Nanobody recognition of a helical surface on a Sphingomonadaceae sigma factor

A tryptophan stands out from the helical surface examined here, beside a patch of leucine, valine and methionine edged by charged side chains. The target is a sigma factor from Sphingomonadaceae, or possibly one domain of it, and the binder is a 118-residue nanobody. All structures and effects on binding are computed by modelling the interface, and none is measured.

Target sequence: MSEQPDHEAHVPAEELSDFGAALSDLMPRLASYARSLTRNPDAAQDLVQDTVLKAWRSRASFEAGTNLKAWTFRILRNSFLSAQRHRS

Starting nanobody: QVQLQESGGGLVQAGGSLRLSCAASGTISSIRNAGWYRQAPGKERELVAGIISEDLTAYADSVKSRFTISRDNAKNTVYLQMNSLKPEDTAVYYCAAELRSEPYKDYWGQGTQVTVSS

Computed backbone of the complex, before any changes:
């Protein structure tokens, strides 16, 4: 049944061959941005978690070779704005 | 042929706990990332918990602090521990995973029903 892969089994060493690792590398910057927006450590942590989950869920929409930081920061900002509507 | 097989679903009273398991078979490759999704009748499938990388897990707000995703690499198995269950957690739960040997391909399990009675 099984056939040994006889071609490249993985993408060449591009920065996004492991989306999860790339997202993990952004965590300090996401945390800093979240703190600047929320001005509350617990709210910032919640915002970062929500952002990471949404980015992961939508990873197929991310176009390789484009700016992952900008794409992920947009998700973070949109999540923040959405949370503000629910608080007011 | 690679298969993910979920187990551990069932009927439980509100406040109770269940542990779901998702075992990968038909491969010697380890799991690169994995997630648990759920779908209730009439609703869209939602990601509830993910092991996104070695050091990064994430949870939906609705399950934070109640659910824990984990894995056992020796068994090639992913778990979802669900505590303090609520009727709103009633859904079919699906496991999905990407294998290190096959990038950009997600495998999905068949789903296991979780029903939480009040």
């Amino acid at each position: 049944m099984s056939e040994q892969p006889d071609h490249e089994a993985h993408v060449p060493a591009e920065e996004l061959s492991d989306f999860g690792a790339a997202l993990s590398d952004l965590m300090p910057r996401l945390a800093s941005y979240a703190r600047s927006l929320t001005r509350n450590p617990d709210a910032a942590q919640d915002l970062v978690q929500d952002t990471v989950l949404k980015a992961w869920r939508s990873r197929a929409s991310f176009e390789a070779g484009t700016n992952l930081k900008a794409w992920t920061f947009r998700i973070l900002r949109n999540s923040f704005l959405s949370a503000q509507r629910h608080r007011s | 042929q690679v298969q993910l097989q979920e187990s551990g679903g069932g009927l439980v009273q509100a406040g109770g706990s269940l542990r779901l398991s998702c075992a990968a078979s038909g491969t010697i490759s380890s799991i690169r990332n994995a997630g648990w999704y759920r779908q209730a009748p009439g609703k869209e499938r939602e990601l509830v918990a993910g092991i996104i990388s070695e050091d990064l897990t994430a949870y939906a707000d609705s399950v934070k602090s109640r659910f824990t995703i984990s894995r056992d690499n020796a068994k090639n198995t992913v778990y979802l521990q669900m505590n303090s269950l609520k009727p709103e957690d009633t859904a079919v739960y699906y496991c999905a995973a990407e294998l290190r040997s096959e990038p950009y391909k997600d495998y999905w399990g068949q789903g296991t029903q979780v029903t939480v009675s009040s």

Numbering runs sequentially along each chain and follows no antibody scheme. Residues belong to the nanobody unless assigned to the target. Each mutant is built on and compared with the template, the best design up to that point.

1. The first mutant is L56F/D106Y. Leu56 in CDR2 rests against target Leu23, Ser24, Met27 and Val52, while Asp106 in CDR3 forms a salt bridge with target Arg59. Predicted binding is reduced, and the template stays. The mutant has no reliable placement on the target. Phenylalanine may fit the hydrophobic patch less well than leucine, but the loss of the ion pair could also contribute.

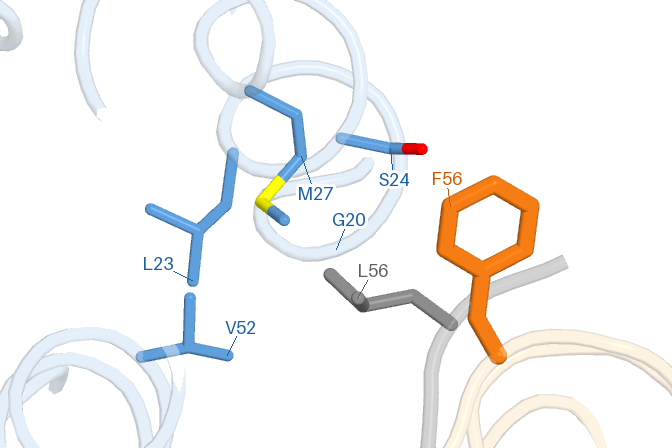
L56F beside target Leu23, Ser24, Met27 and Val52, with the old side chain gray, the new one orange and target residues blue. Each close-up shows one of several predicted models, with close polar atoms joined by dashes; some don't hold up in repeat predictions, and the text doesn't count them.

2. R32F/I52M/Y104A alters all three CDRs. Arg32 hydrogen-bonds to the backbone of target Ser17, Ile52 lies against target Gly20 and Trp56, and Tyr104 grazes target Leu16 and Ser17. This mutant comes out behind in the prediction and is set aside. Its position is uncertain, so the reasons are conjectural: phenylalanine cannot donate arginine's hydrogen bond, and flexible methionine may pack less snugly than isoleucine.

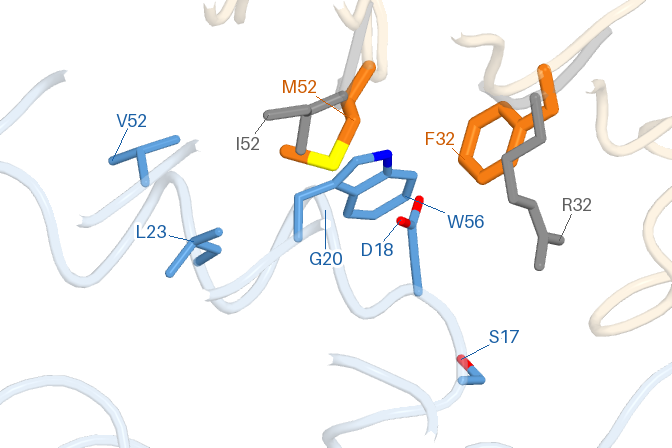
I52M and R32F near target Ser17, Asp18, Gly20 and Trp56.

3. In S53Y/Y59M, both mutations fall in CDR2. Ser53 sits against target Gly20, and Tyr59 only brushes target Gln49 and Leu53. The pair is inferior by the score and is dropped. No dependable complex emerges. Glycine lets a partner approach the helix backbone closely, which may leave too little room for a tyrosine ring.

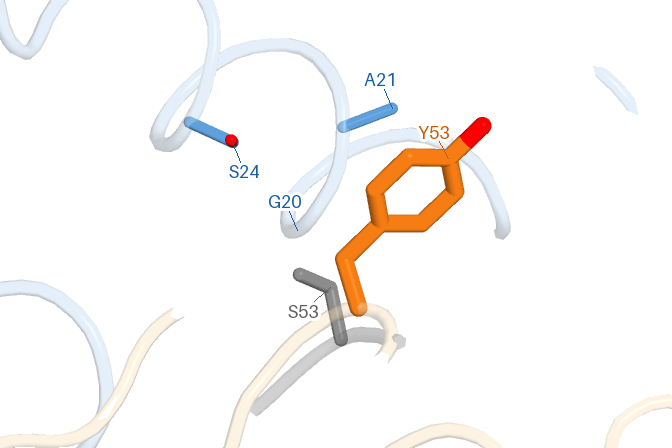
S53Y beside target Gly20, Ala21 and Ser24.

4. N33A/Y104F shortens Asn33, which leans on target Trp56, and removes the hydroxyl from Tyr104 at the fringe of the site. Predicted affinity decreases, leaving the template in place. The model cannot settle on a binding mode. Lost contact with the tryptophan is a plausible cause, although the mutations are not separated.

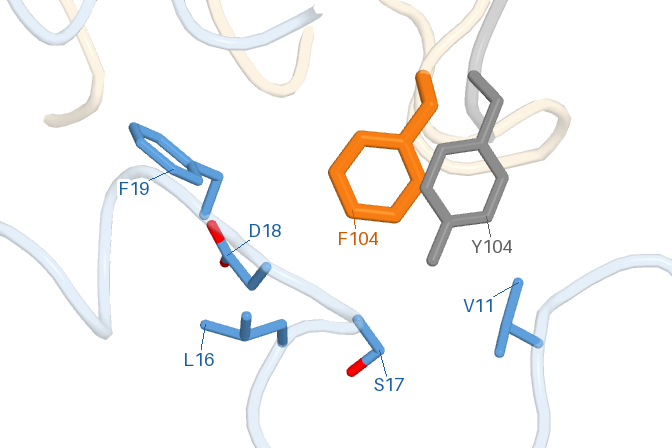
Y104F near target Leu16, Ser17, Asp18 and Phe19.

5. L56D/P103F/D106A replaces the leucine on the target's hydrophobic patch, a proline with no lasting contact, and the aspartate paired with target Arg59. The mutant falls behind in the prediction and is not kept. Its placement is unresolved. A carboxylate against target Leu23, Met27 and Val52 would shed water without gaining a charged partner, making L56D the likeliest liability.

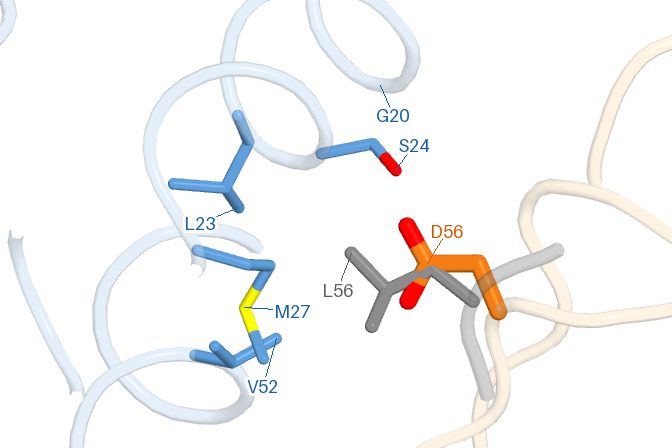
L56D beside target Leu23, Ser24, Met27 and Val52.

6. R32H/S101A/Y104F changes Arg32, the donor to the target Ser17 backbone, along with Ser101, which has no regular contact, and the peripheral Tyr104. Predicted binding is reduced, and the starting design remains the template. No trustworthy arrangement is found. Histidine is shorter than arginine and mostly uncharged, so it may serve this acidic part of the target poorly.

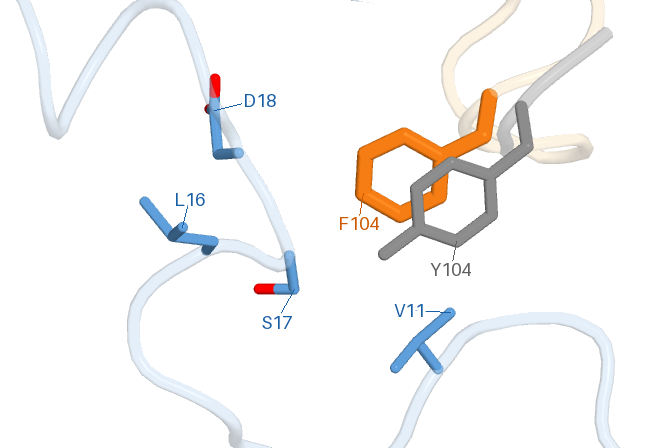
Y104F with target Val11, Leu16, Ser17 and Asp18.

7. Y104R/D106L is confined to CDR3, where Tyr104 skims target Leu16 and Ser17 and Asp106 pairs with target Arg59. Predicted binding is essentially unchanged, and the template is retained. Arg104 now lies against target Leu16, while Leu106 scarcely reaches target Arg59. The salt bridge appears dispensable, unless the new contact offsets its loss. This shifts suspicion in mutants 1 and 5 toward the replacement of Leu56.

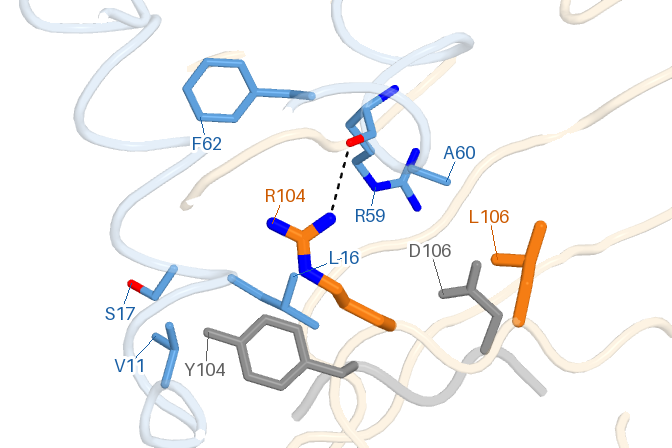
Y104R and D106L near target Leu16, Ser17 and Arg59.

8. I52L/Y59H/Y104G replaces Ile52, which contacts target Gly20 and Trp56, and the tyrosines that lightly touch target Gln49 and Leu53 (Tyr59) and target Leu16 and Ser17 (Tyr104). Predicted affinity increases, and all three mutations enter the template. Leu52 keeps the contact with target Trp56 but not Gly20, His59 makes a backbone hydrogen bond to target Gln49, and Gly104 has no persistent contact. Leucine preserves a branched hydrocarbon against the indole, and CDR2 may now seat better, but no single mutation can be credited.

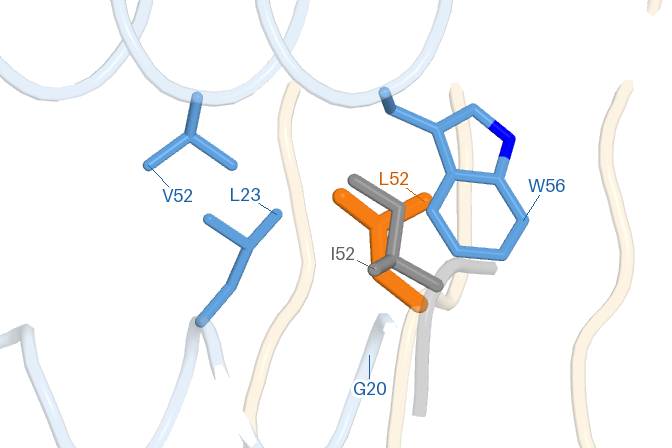
I52L among target Gly20, Leu23, Val52 and Trp56.

9. S53R/L56F/A58V enlarges three CDR2 side chains: Ser53 against target Gly20, Leu56 on the hydrophobic patch, and Ala58 against target Leu53. The result is far inferior by the score and is discarded. The nanobody no longer has a well-defined position. Extra bulk at several close contacts probably holds the loop away from the helices.

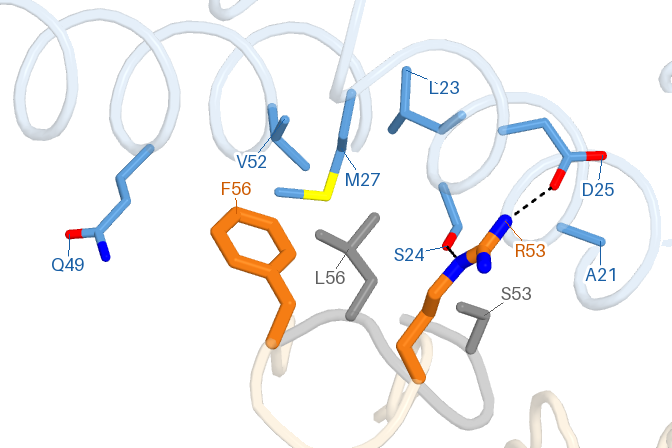
L56F and S53R near target Ala21, Leu23, Ser24, Met27 and Val52.

10. N33D/S53T/L56W alters the residues touching target Trp56, target Gly20 and the patch around target Met27, respectively. Predicted affinity decreases sharply, so the template stands. The modelled complex is unreliable. Tryptophan may overfill the space that leucine occupies, Asp33 would bring negative charge near target Asp18, and even threonine's added methyl could crowd the helix.

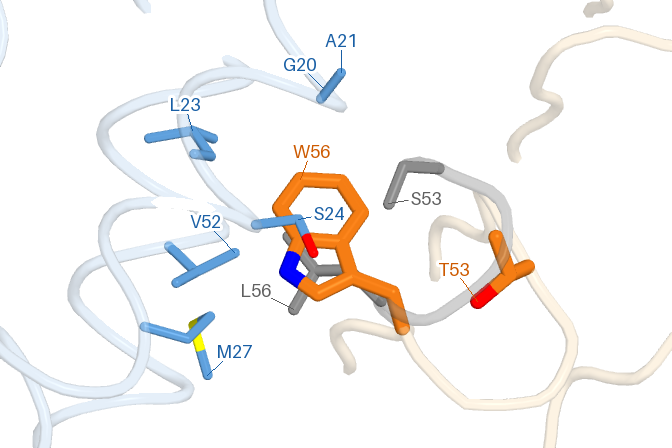
L56W and S53T near target Gly20, Ala21, Leu23, Met27 and Val52.

11. S53N/D55L/T57I keeps Leu56 and varies its surroundings. Ser53 contacts target Gly20, Asp55 grazes target Ser24, and Thr57 has a backbone hydrogen bond to target Gln49. The mutant comes out far behind in the prediction and is abandoned. No convincing binding mode remains. Asparagine may be too large at position 53, and exchanging polar neighbours for greasy ones could distort the turn that presents Leu56.

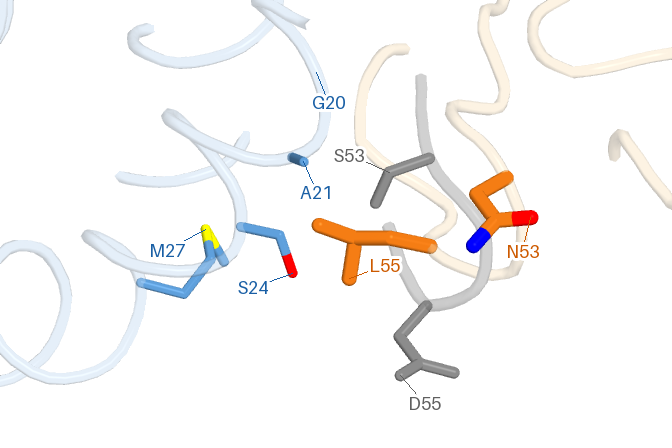
S53N and D55L near target Gly20, Ala21, Ser24 and Met27.

12. R32L/N33Y lies within CDR1. In the present template, Arg32 forms a salt bridge with target Asp18, and Asn33 rests on target Trp56. Predicted binding is greatly reduced, and neither mutation is kept. The placement is again indeterminate. Leucine cannot pair with a carboxylate, and tyrosine may be too bulky beside the indole.

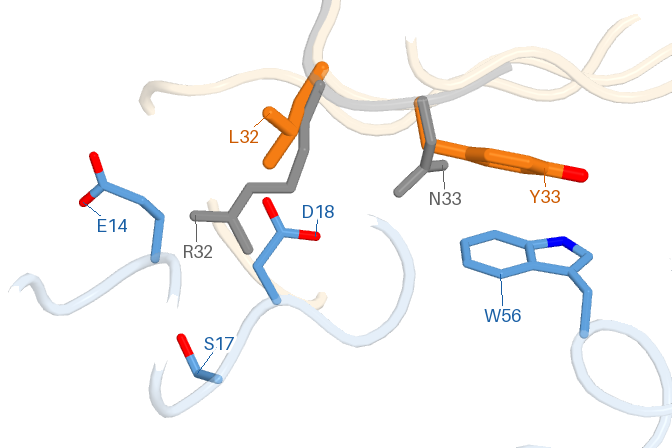
R32L and N33Y near target Glu14, Ser17, Asp18 and Trp56.

13. L56G/A58K removes the side chain covering target Leu23, Ser24, Met27 and Val52, and lengthens the one against target Leu53. By the score the mutant is markedly inferior, and the template is unaltered. The model gives no credible complex. Glycine would leave the patch uncovered, while lysine would put a long, charged group where a methyl meets a hydrophobic surface.

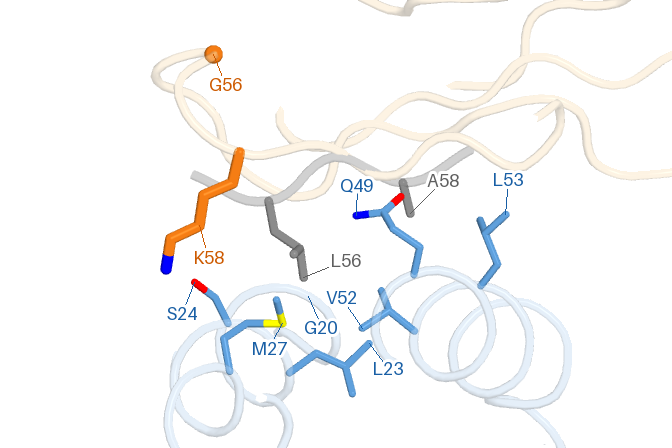
L56G and A58K near target Leu23, Met27, Val52 and Leu53.

14. A34V/S101G changes Ala34 in CDR1 and Ser101 in CDR3, neither of which touches the target consistently. Predicted binding is improved, and both mutations are carried forward. The new residues also lack steady contacts, so these do not explain the gain. Valine might support CDR1 from within, or glycine might relax CDR3.

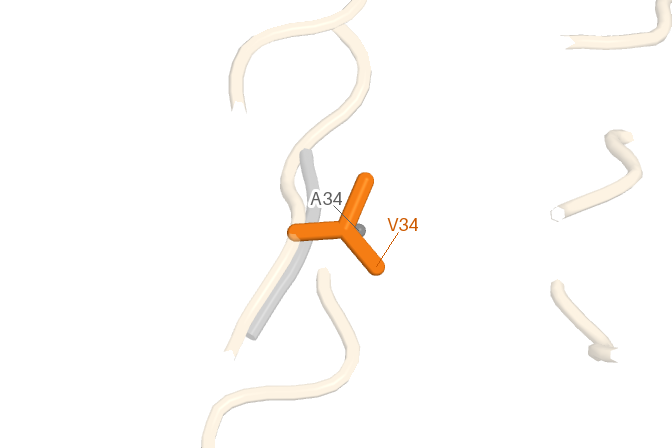
A34V, with no target residue close enough to be drawn.

15. R32K/N33V/A58W involves three contact residues. Arg32 now bonds to the backbone of target Ser17 and both rests on and pairs with target Asp18; Asn33 meets target Trp56, and Ala58 meets target Leu53. Predicted affinity decreases steeply, and the mutant is rejected. Its position cannot be assigned with confidence. Tryptophan probably cannot fit where alanine sits, and lysine retains the charge but lacks arginine's broad hydrogen-bonding group.

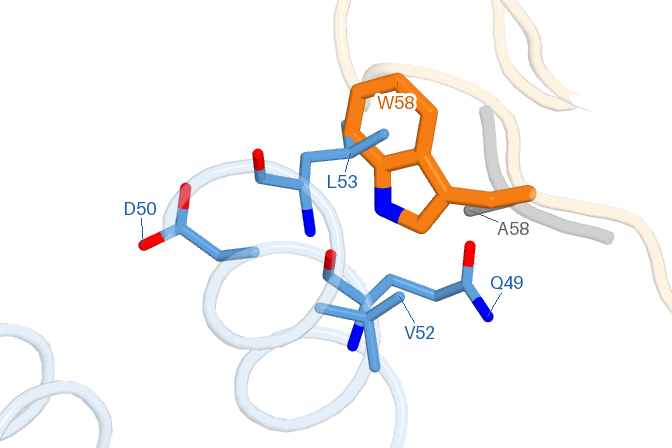
A58W beside target Gln49, Asp50, Val52 and Leu53.

16. I28D/E54K/E102S changes one residue in each CDR, none with a stable contact to the target. The mutant comes out far ahead in the prediction and becomes the template. Lys54 lies along target Ser24 and forms a salt bridge with target Asp25, while Asp28 and Ser102 remain without steady contacts. Asn33 and Ser53 gain hydrogen bonds to target Asp18, and Leu52 takes over from Ser53 against target Gly20. Reversing the charge near target Asp25 plausibly turns repulsion into attraction and reseats the loop, although E54K is not tested alone.

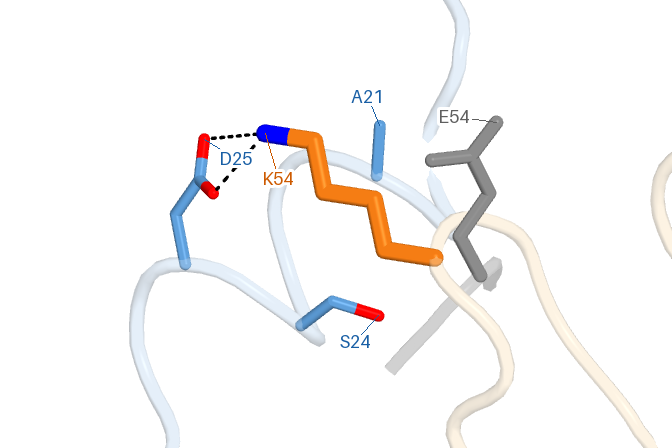
E54K beside target Ala21, Ser24 and Asp25.

Mutant 16 is the best design overall, with a confidently modelled interface and predicted binding far superior to that of the start. It carries I28D/A34V/I52L/E54K/Y59H/S101G/E102S/Y104G.

Final nanobody: QVQLQESGGGLVQAGGSLRLSCAASGTDSSIRNVGWYRQAPGKERELVAGILSKDLTAHADSVKSRFTISRDNAKNTVYLQMNSLKPEDTAVYYCAAELRGSPGKDYWGQGTQVTVSS

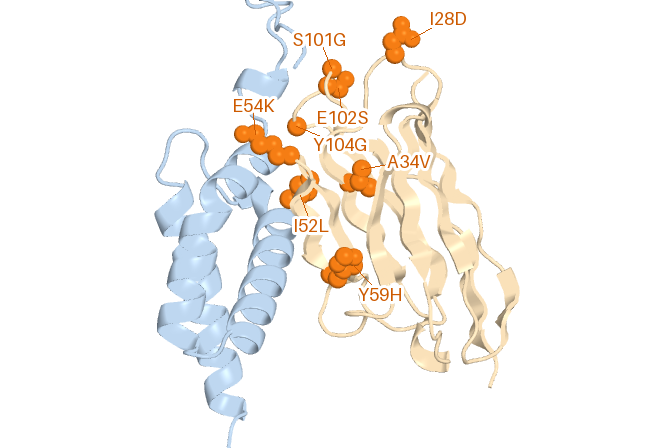
The whole final complex, with the target pale blue, the nanobody pale orange and side chains that differ from the start as orange spheres.

The predictions favor a binder that covers the target's hydrophobic surface with modest side chains, chiefly from CDR2. Leu56 fills the patch of target Leu23, Met27 and Val52, Leu52 meets target Gly20 and Trp56, and Ala58 fits against target Gln49, Val52 and Leu53. Framework Leu47 also touches target Leu53, and position 59 contributes a backbone hydrogen bond to target Gln49.

Along the acidic edge, they favor positive charges and compact hydrogen-bond donors. Arg32, Asn33 and Ser53 converge on target Asp18, with Arg32 also bonding to the target backbone at Glu14 and Ser17. Lys54 pairs with target Asp25, and framework Lys64 with target Asp46. CDR3 appears more permissive: Tyr104 can be replaced, and the bridge from Asp106 to target Arg59 may be optional. Asp61 and Glu98 remain near like charges, target Asp46 and Asp18 respectively, and are untested.

The predictions argue against added bulk at positions 53 and 58, an aromatic, acidic or absent side chain at 56, and the replacements tried for Arg32 and Asn33. A negative charge facing target Asp25 also seems best avoided. Because every mutant combines mutations, these preferences are inferred from recurring patterns and are not established position by position.